# A helical minibinder against a bacterial Bro-N domain

The starting design was a 76-residue helical minibinder that laid its first helix across a largely hydrophobic face of its target, a bacterial Bro-N domain-containing protein. All structures and changes in binding described here were computed, and none was confirmed by measurement.

Target: MEQKLVVFQNKKIRRVMHNEEWWFSVVDVIEALTDSLKPRDYWYAMKIRVKSEDEVELSTICRQLKLESSDGKKYLTDCANTEGLFRIIQSIPSKKRKLNYQRSIKTFGI

Starting binder: MSERDEKLMFAFLGFAFLIGRGLMAFEDVEKLFEKYPEVFNDERAYRALKEAAKKVKDPEIRRKFEELFERMRKRQ

The first helix rested against target Phe86, Ile89 and Tyr101. The following loop reached target Ile13 and Phe24, the second helix lay beside target Thr82 and Glu83, and the fourth approached target Phe108. Each variant was built from and compared with the incumbent, the best design so far. Below, residues not marked as the target's are the binder's.

## The first helix and its neighbouring loops

The first variant changed Phe15 to Tyr, Leu23 to Pro and Lys57 to Leu. Phe15 had packed against target Thr82, Leu85 and Phe86, while Leu23 and Lys57 had hydrogen-bonded to target Arg15 and Ile110, respectively. The complex was predicted to be far weaker, and no reliable pose emerged. A buried hydroxyl or a proline-constrained loop could have been responsible.

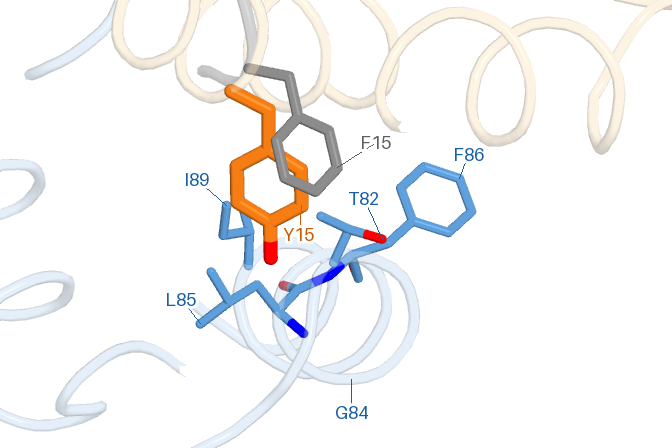
Phe15 to Tyr, overlaid on the earlier pose near target Thr82, Leu85 and Phe86, with the old side chain gray, the new orange and target residues blue. These views use one predicted model apiece and draw its polar contacts as dashes; the text follows the consensus of the predictions, so the two can differ.

Next came Leu8 to Pro, Phe10 to Leu and Leu23 to Ala, at positions touching target Phe86, Arg97 and Ile13, respectively. Predicted binding deteriorated sharply. The binder shifted and all three positions lost most or all of their contact, plausibly because proline distorted the helix and the smaller side chains fell short.

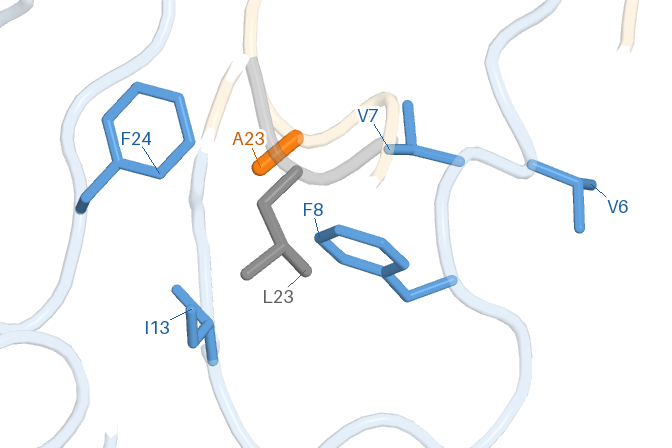
Leu23 to Ala, near target Ile13 and Phe24.

Phe12 to Tyr, Ala16 to Met and Lys57 to Arg altered a contact with target Phe86, a glancing one with target Phe108 and the bond to target Ile110. Computed affinity fell steeply. Without a dependable pose, no single change could be blamed.

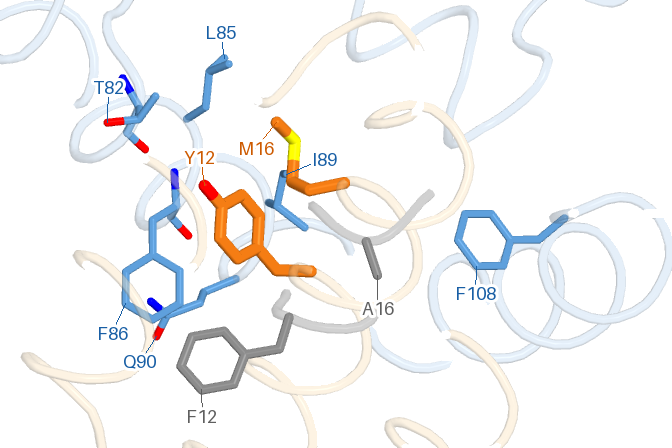
Phe12 to Tyr and Ala16 to Met, overlaid on the earlier pose near target Phe86 and Phe108.

Phe15 to Asn, Leu23 to Phe and Leu32 to Met included a second-helix residue that had lain against target Thr82, Glu83 and Phe86. The modelled interface became much weaker. In a shifted pose, Phe23 kept the loop's contacts and Met32 lost target Thr82. Asn15 only grazed the patch Phe15 had covered, suggesting that a small polar group suited it poorly.

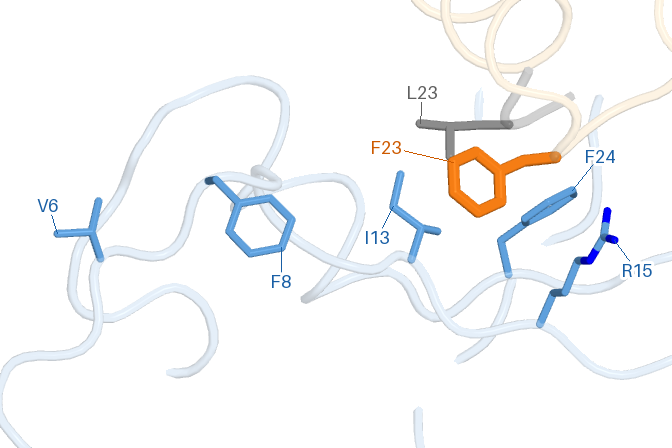
Leu23 to Phe, near target Ile13, Arg15 and Phe24.

Phe12 to Tyr was then paired with Ala16 to Trp, again facing target Phe86 and Phe108. This complex was expected to hold far less tightly, and had no credible pose. Either the added hydroxyl or the bulky indole may have fitted badly.

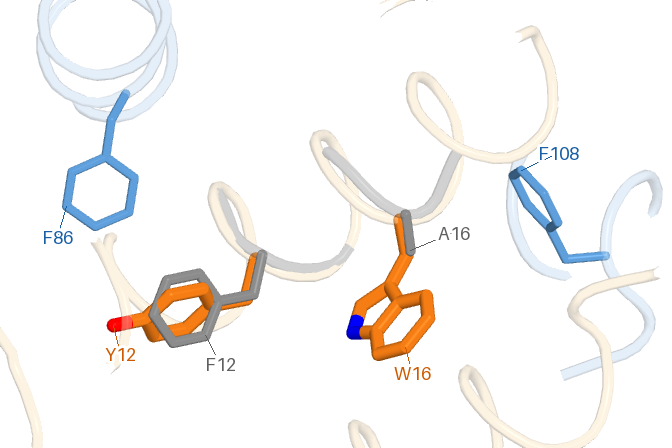
Phe12 to Tyr and Ala16 to Trp, near target Phe86 and Phe108.

## The hydrophobic face and its rim

Leu18 to Lys, Met24 to Ile and Ala48 to Leu replaced residues touching target Ile13, Phe24 and Tyr101, respectively. The prediction was a large loss of binding. The binder found no settled placement, perhaps because lysine brought charge to a nonpolar contact.

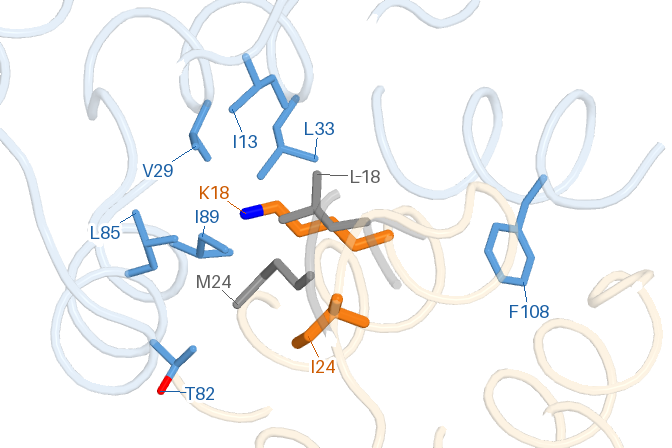
Leu18 to Lys and Met24 to Ile, overlaid on the earlier pose near target Ile13, Leu33 and Leu85.

Asp28 to Tyr and Lys35 to Tyr altered the second helix, where Asp28 had brushed target Trp22 and Thr82, and Lys35 target Glu83. Predicted affinity dropped greatly, and the pose was uncertain. Such light contacts did not explain the loss, though the charges may have mattered.

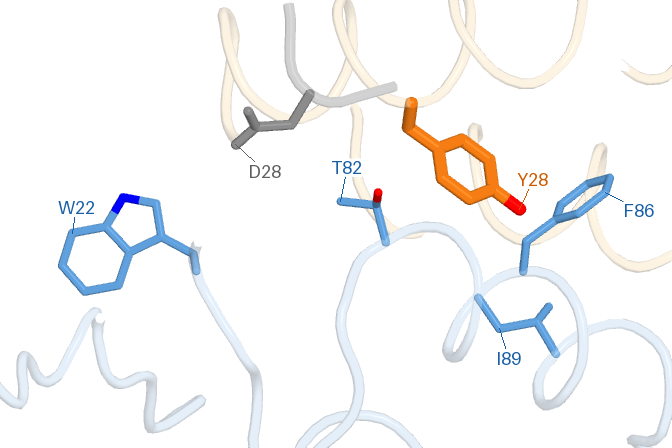
Asp28 to Tyr, overlaid on the earlier pose near target Trp22 and Thr82.

Phe12 to Arg and Met24 to Ala removed side chains that had covered target Phe86 and target Phe24, Thr82 and Leu85. The interface was computed to be much weaker, with no trustworthy pose. Both changes gave up hydrophobic surface, a likely cost here.

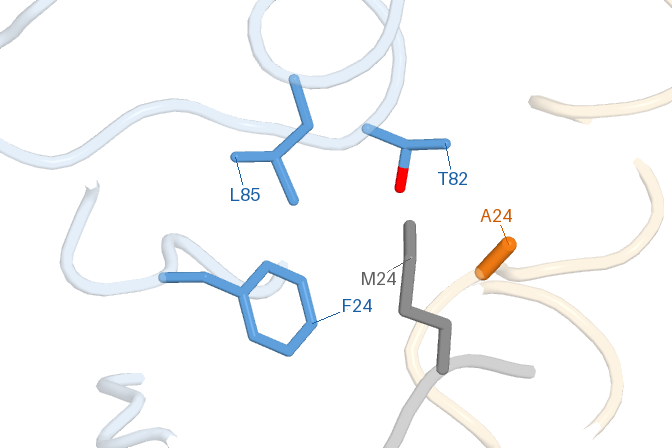
Met24 to Ala, near target Phe24, Thr82 and Leu85.

Ala11 to Glu, Ala16 to Asn and Phe17 to Tyr followed. Ala11 had nestled against target Phe86 and Ile89, while the other two had skimmed target Phe108. The predicted complex was far looser and could not be placed reliably. Burying a carboxylate at position 11 was one plausible cause.

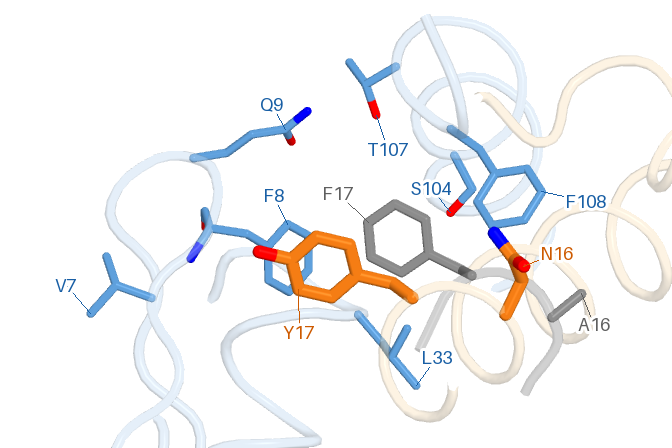
Phe17 to Tyr and Ala16 to Asn, overlaid on the earlier pose near target Leu33, Thr107 and Phe108.

Phe15 to Tyr and Ala16 to Pro altered neighbours facing target Leu85 and Phe108, respectively. Modelled binding worsened greatly, again without a clear pose. Proline probably disrupted the helix, so the hydroxyl's own cost remained unknown.

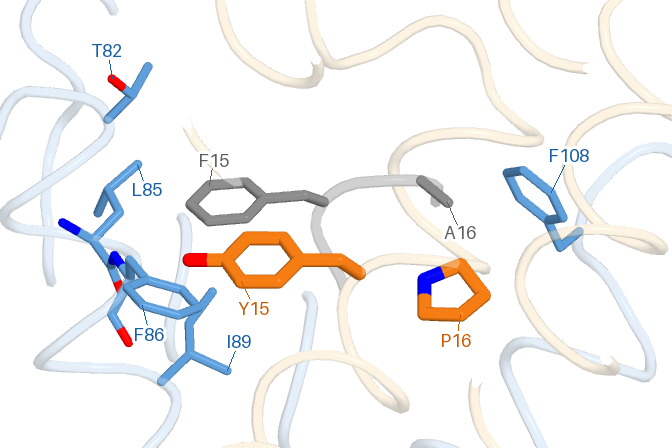
Phe15 to Tyr and Ala16 to Pro, overlaid on the earlier pose near target Leu85, Phe86 and Phe108.

## Around target Tyr101 and Phe86

Phe10 to Lys, Leu13 to Gly and Ala48 to Glu replaced one residue resting on target Arg97 and two on target Tyr101. Predicted affinity increased, and this variant became the incumbent. Lys10 hydrogen-bonded to the backbone of target Gln90 and Ile92 and lay against target Tyr101. Gly13 made little contact, Glu48 made no steady contact, and Phe17 settled onto target Leu33. An amine meeting backbone carbonyls offered a likely explanation, although no change was isolated.

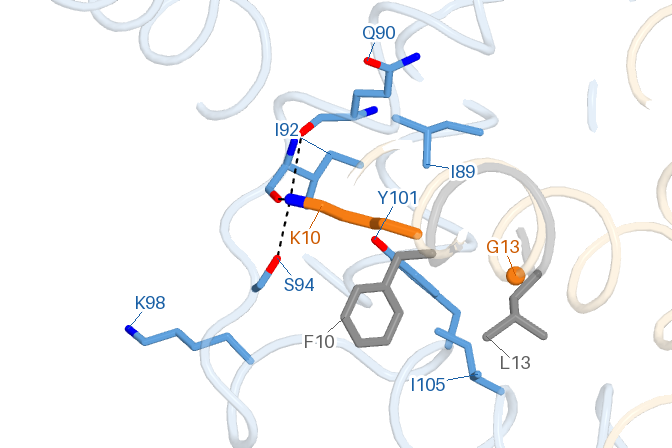
Phe10 to Lys and Leu13 to Gly, near target Gln90, Ile92 and Tyr101.

On this background came Phe15 to Leu and Ala53 to Leu. Phe15 had spanned target Thr82, Leu85, Phe86 and Ile89, and Ala53 had grazed target Phe108. The computed interface became weaker. In a shifted pose, Leu53 had no steady partner and Leu15 reached only target Phe86 and Ile89, suggesting that it filled the site less completely than the ring.

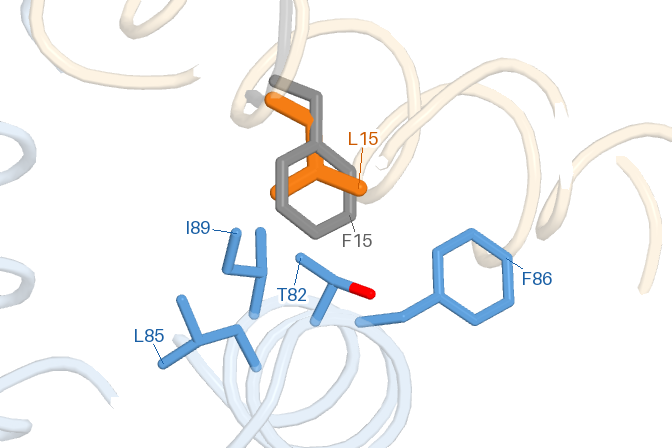
Phe15 to Leu, near target Thr82, Leu85, Phe86 and Ile89.

Leu23 to Met, Leu32 to Pro and Tyr36 to Glu altered one contact with target Lys11 and Ile13 and two with target Phe86. The complex was predicted to be much less stable, with no convincing pose. Proline may have broken the second helix, while glutamate put a charge where a ring had packed.

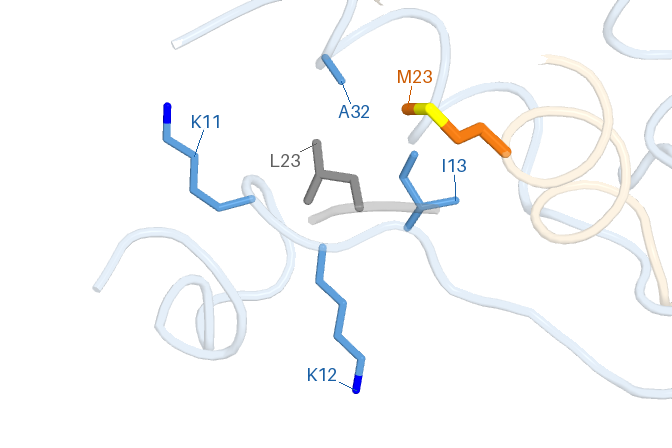
Leu23 to Met, overlaid on the earlier pose near target Lys11 and Ile13.

Gly13 to Leu and Gly14 to Ala enlarged two residues that had lightly touched target Tyr101. Predicted binding deteriorated. Leu13 met target Ile105 and Thr107, and Ala14 target Ile89 and Tyr101, but the binder moved. Leu18 lost target Ile13, and Asp28 lost a salt bridge to target Arg15. The added bulk may have prevented the helix from seating closely.

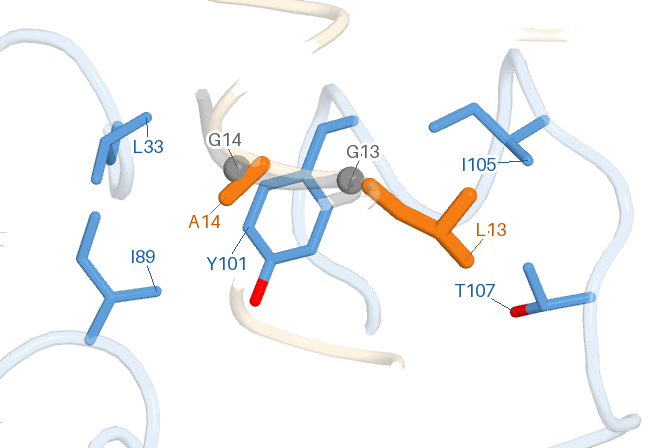
Gly14 to Ala and Gly13 to Leu, near target Ile89, Tyr101 and Ile105.

## Between target Leu33 and the C-terminal end

Phe17 to Leu, Leu18 to Phe and Ala52 to Val reshaped two contacts with target Leu33 and one with target Phe108. Expected affinity decreased sharply, leaving no reliable pose. All three remained hydrophobic, so shape was the likelier problem.

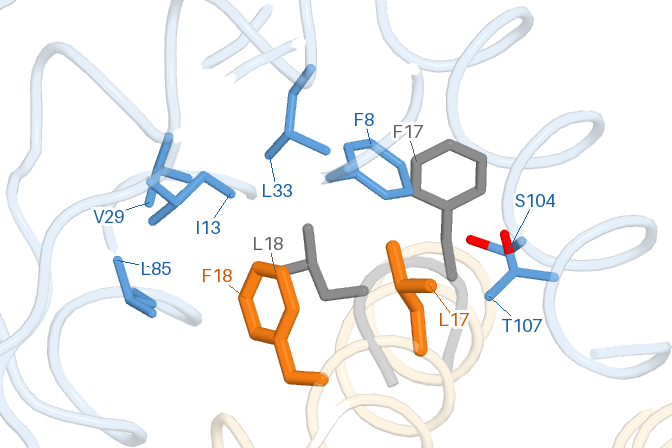
Phe17 to Leu and Leu18 to Phe, near target Ile13, Leu33 and Ser104.

Lys10 to Phe, Gly20 to Glu and Arg21 to Asn replaced the residue bonded to target Gln90 and Ile92, plus two without steady contacts. The modelled interface weakened. Glu20 and Asn21 stayed clear, while Phe10 packed against target Ile89, Ile92, Arg97 and Tyr101 in a shifted pose. This packing apparently did not repay the lost hydrogen bonds.

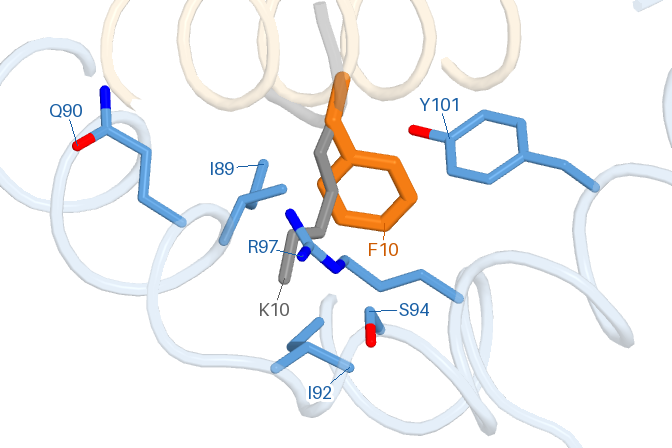
Lys10 to Phe, near target Gln90, Ile92, Arg97 and Tyr101.

Asp5 to Glu and Met9 to Val, at positions without steady contacts, accompanied Phe17 to Tyr, whose ring had touched target Leu33, Tyr101 and Ser104. The complex was predicted to be tighter, and all three changes were carried forward. Glu5 and Val9 remained out of contact and Tyr17 kept only target Leu33, so the contacts did not explain the gain. Tyr17 had also appeared in a poor variant, whose other changes now looked more suspect.

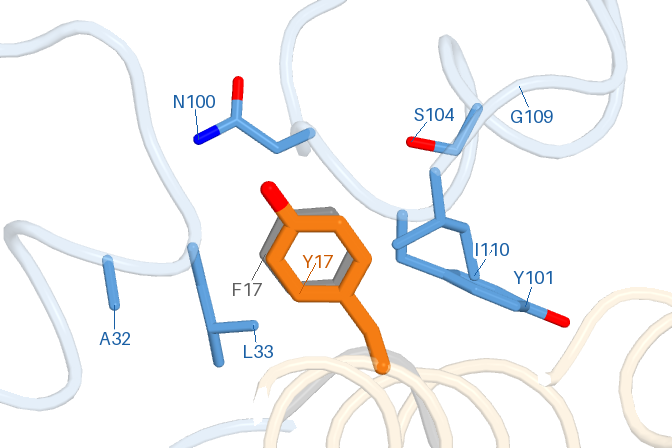
Phe17 to Tyr, near target Leu33, Tyr101 and Ser104.

Leu23 to Ile, Tyr36 to Phe and Ala52 to Met came next. Leu23 had touched target Ile13, Tyr36 had hydrogen-bonded to target Glu83, and Ala52 had no steady partner. Computed binding fell greatly. Ile23 kept its contact and Met52 reached target Ile105, but Phe36 could not form the hydrogen bond. Leu18 again lost target Ile13 and Asp28 its salt bridge, which probably added to the cost.

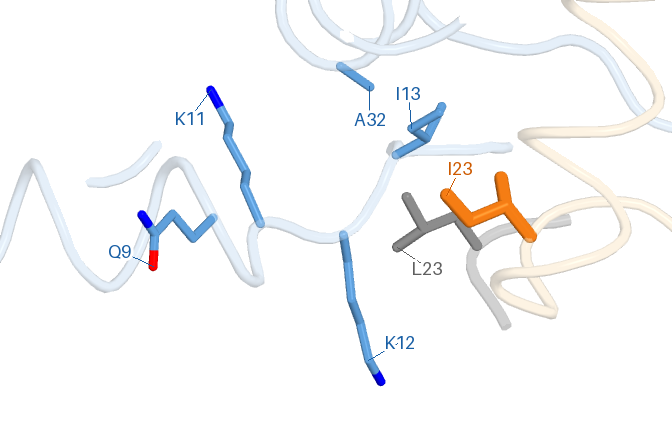
Leu23 to Ile, near target Lys11 and Ile13.

Leu8 to Ile and Ala16 to Ile altered one residue lying on target Phe86 and one without steady contact. Predicted affinity rose greatly, making this the incumbent. Ile8 kept its partner and Ile16 reached target Ile110. As the pose shifted, Val9 met target Ile105, Lys10 met target Phe108, and Leu23 formed a backbone-to-backbone hydrogen bond with target Ile13. A compact branched side chain may have suited position 16 better than Met, Trp, Asn or Pro, though none was tested alone.

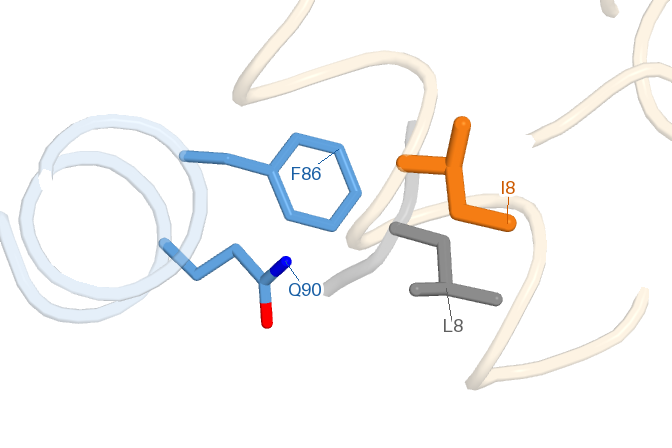
Leu8 to Ile, near target Phe86 and Gln90.

## The interface as a whole

That last variant was the best overall, with a confidently modelled interface and far stronger predicted binding than the start. It carried Glu5, Ile8, Val9, Lys10, Gly13, Ile16, Tyr17 and Glu48.

Final binder: MSEREEKIVKAFGGFIYLIGRGLMAFEDVEKLFEKYPEVFNDERAYRELKEAAKKVKDPEIRRKFEELFERMRKRQ

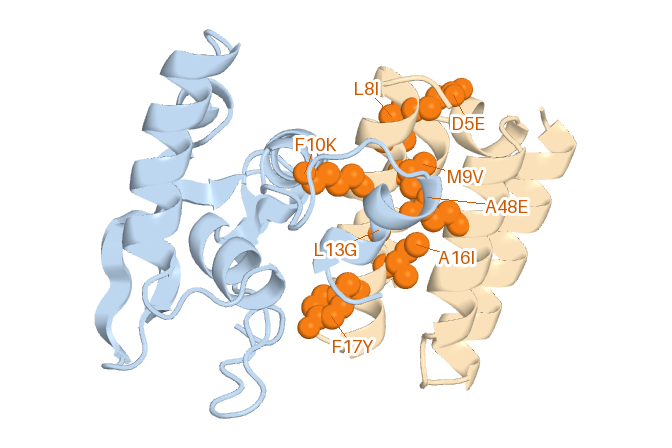
The final complex, with the target pale blue, the binder pale orange and side chains that differ from the start as orange spheres.

The predictions favored hydrophobic cover for target Leu85, Phe86 and Ile89, supplied by Ile8, Ala11, Phe12, Phe15, Leu32 and Tyr36. Leu18, Leu23 and Met24 covered target Ile13, while Ile16 and Tyr17 engaged target Ile110. Polar groups completed the fit: Lys10 bonded to the backbone of target Gln90 and Ile92, and Asp28 and Lys35 paired with target Arg15 and Glu83.

Since changes always came in groups, these preferences remained inferences. The predictions favored keeping glycine at positions 13 and 14, phenylalanine at 12 and 15, and leucine at 23. They argued against prolines within helices, charges on the hydrophobic patch, and extra bulk that gained local contacts while displacing the rest of the binder.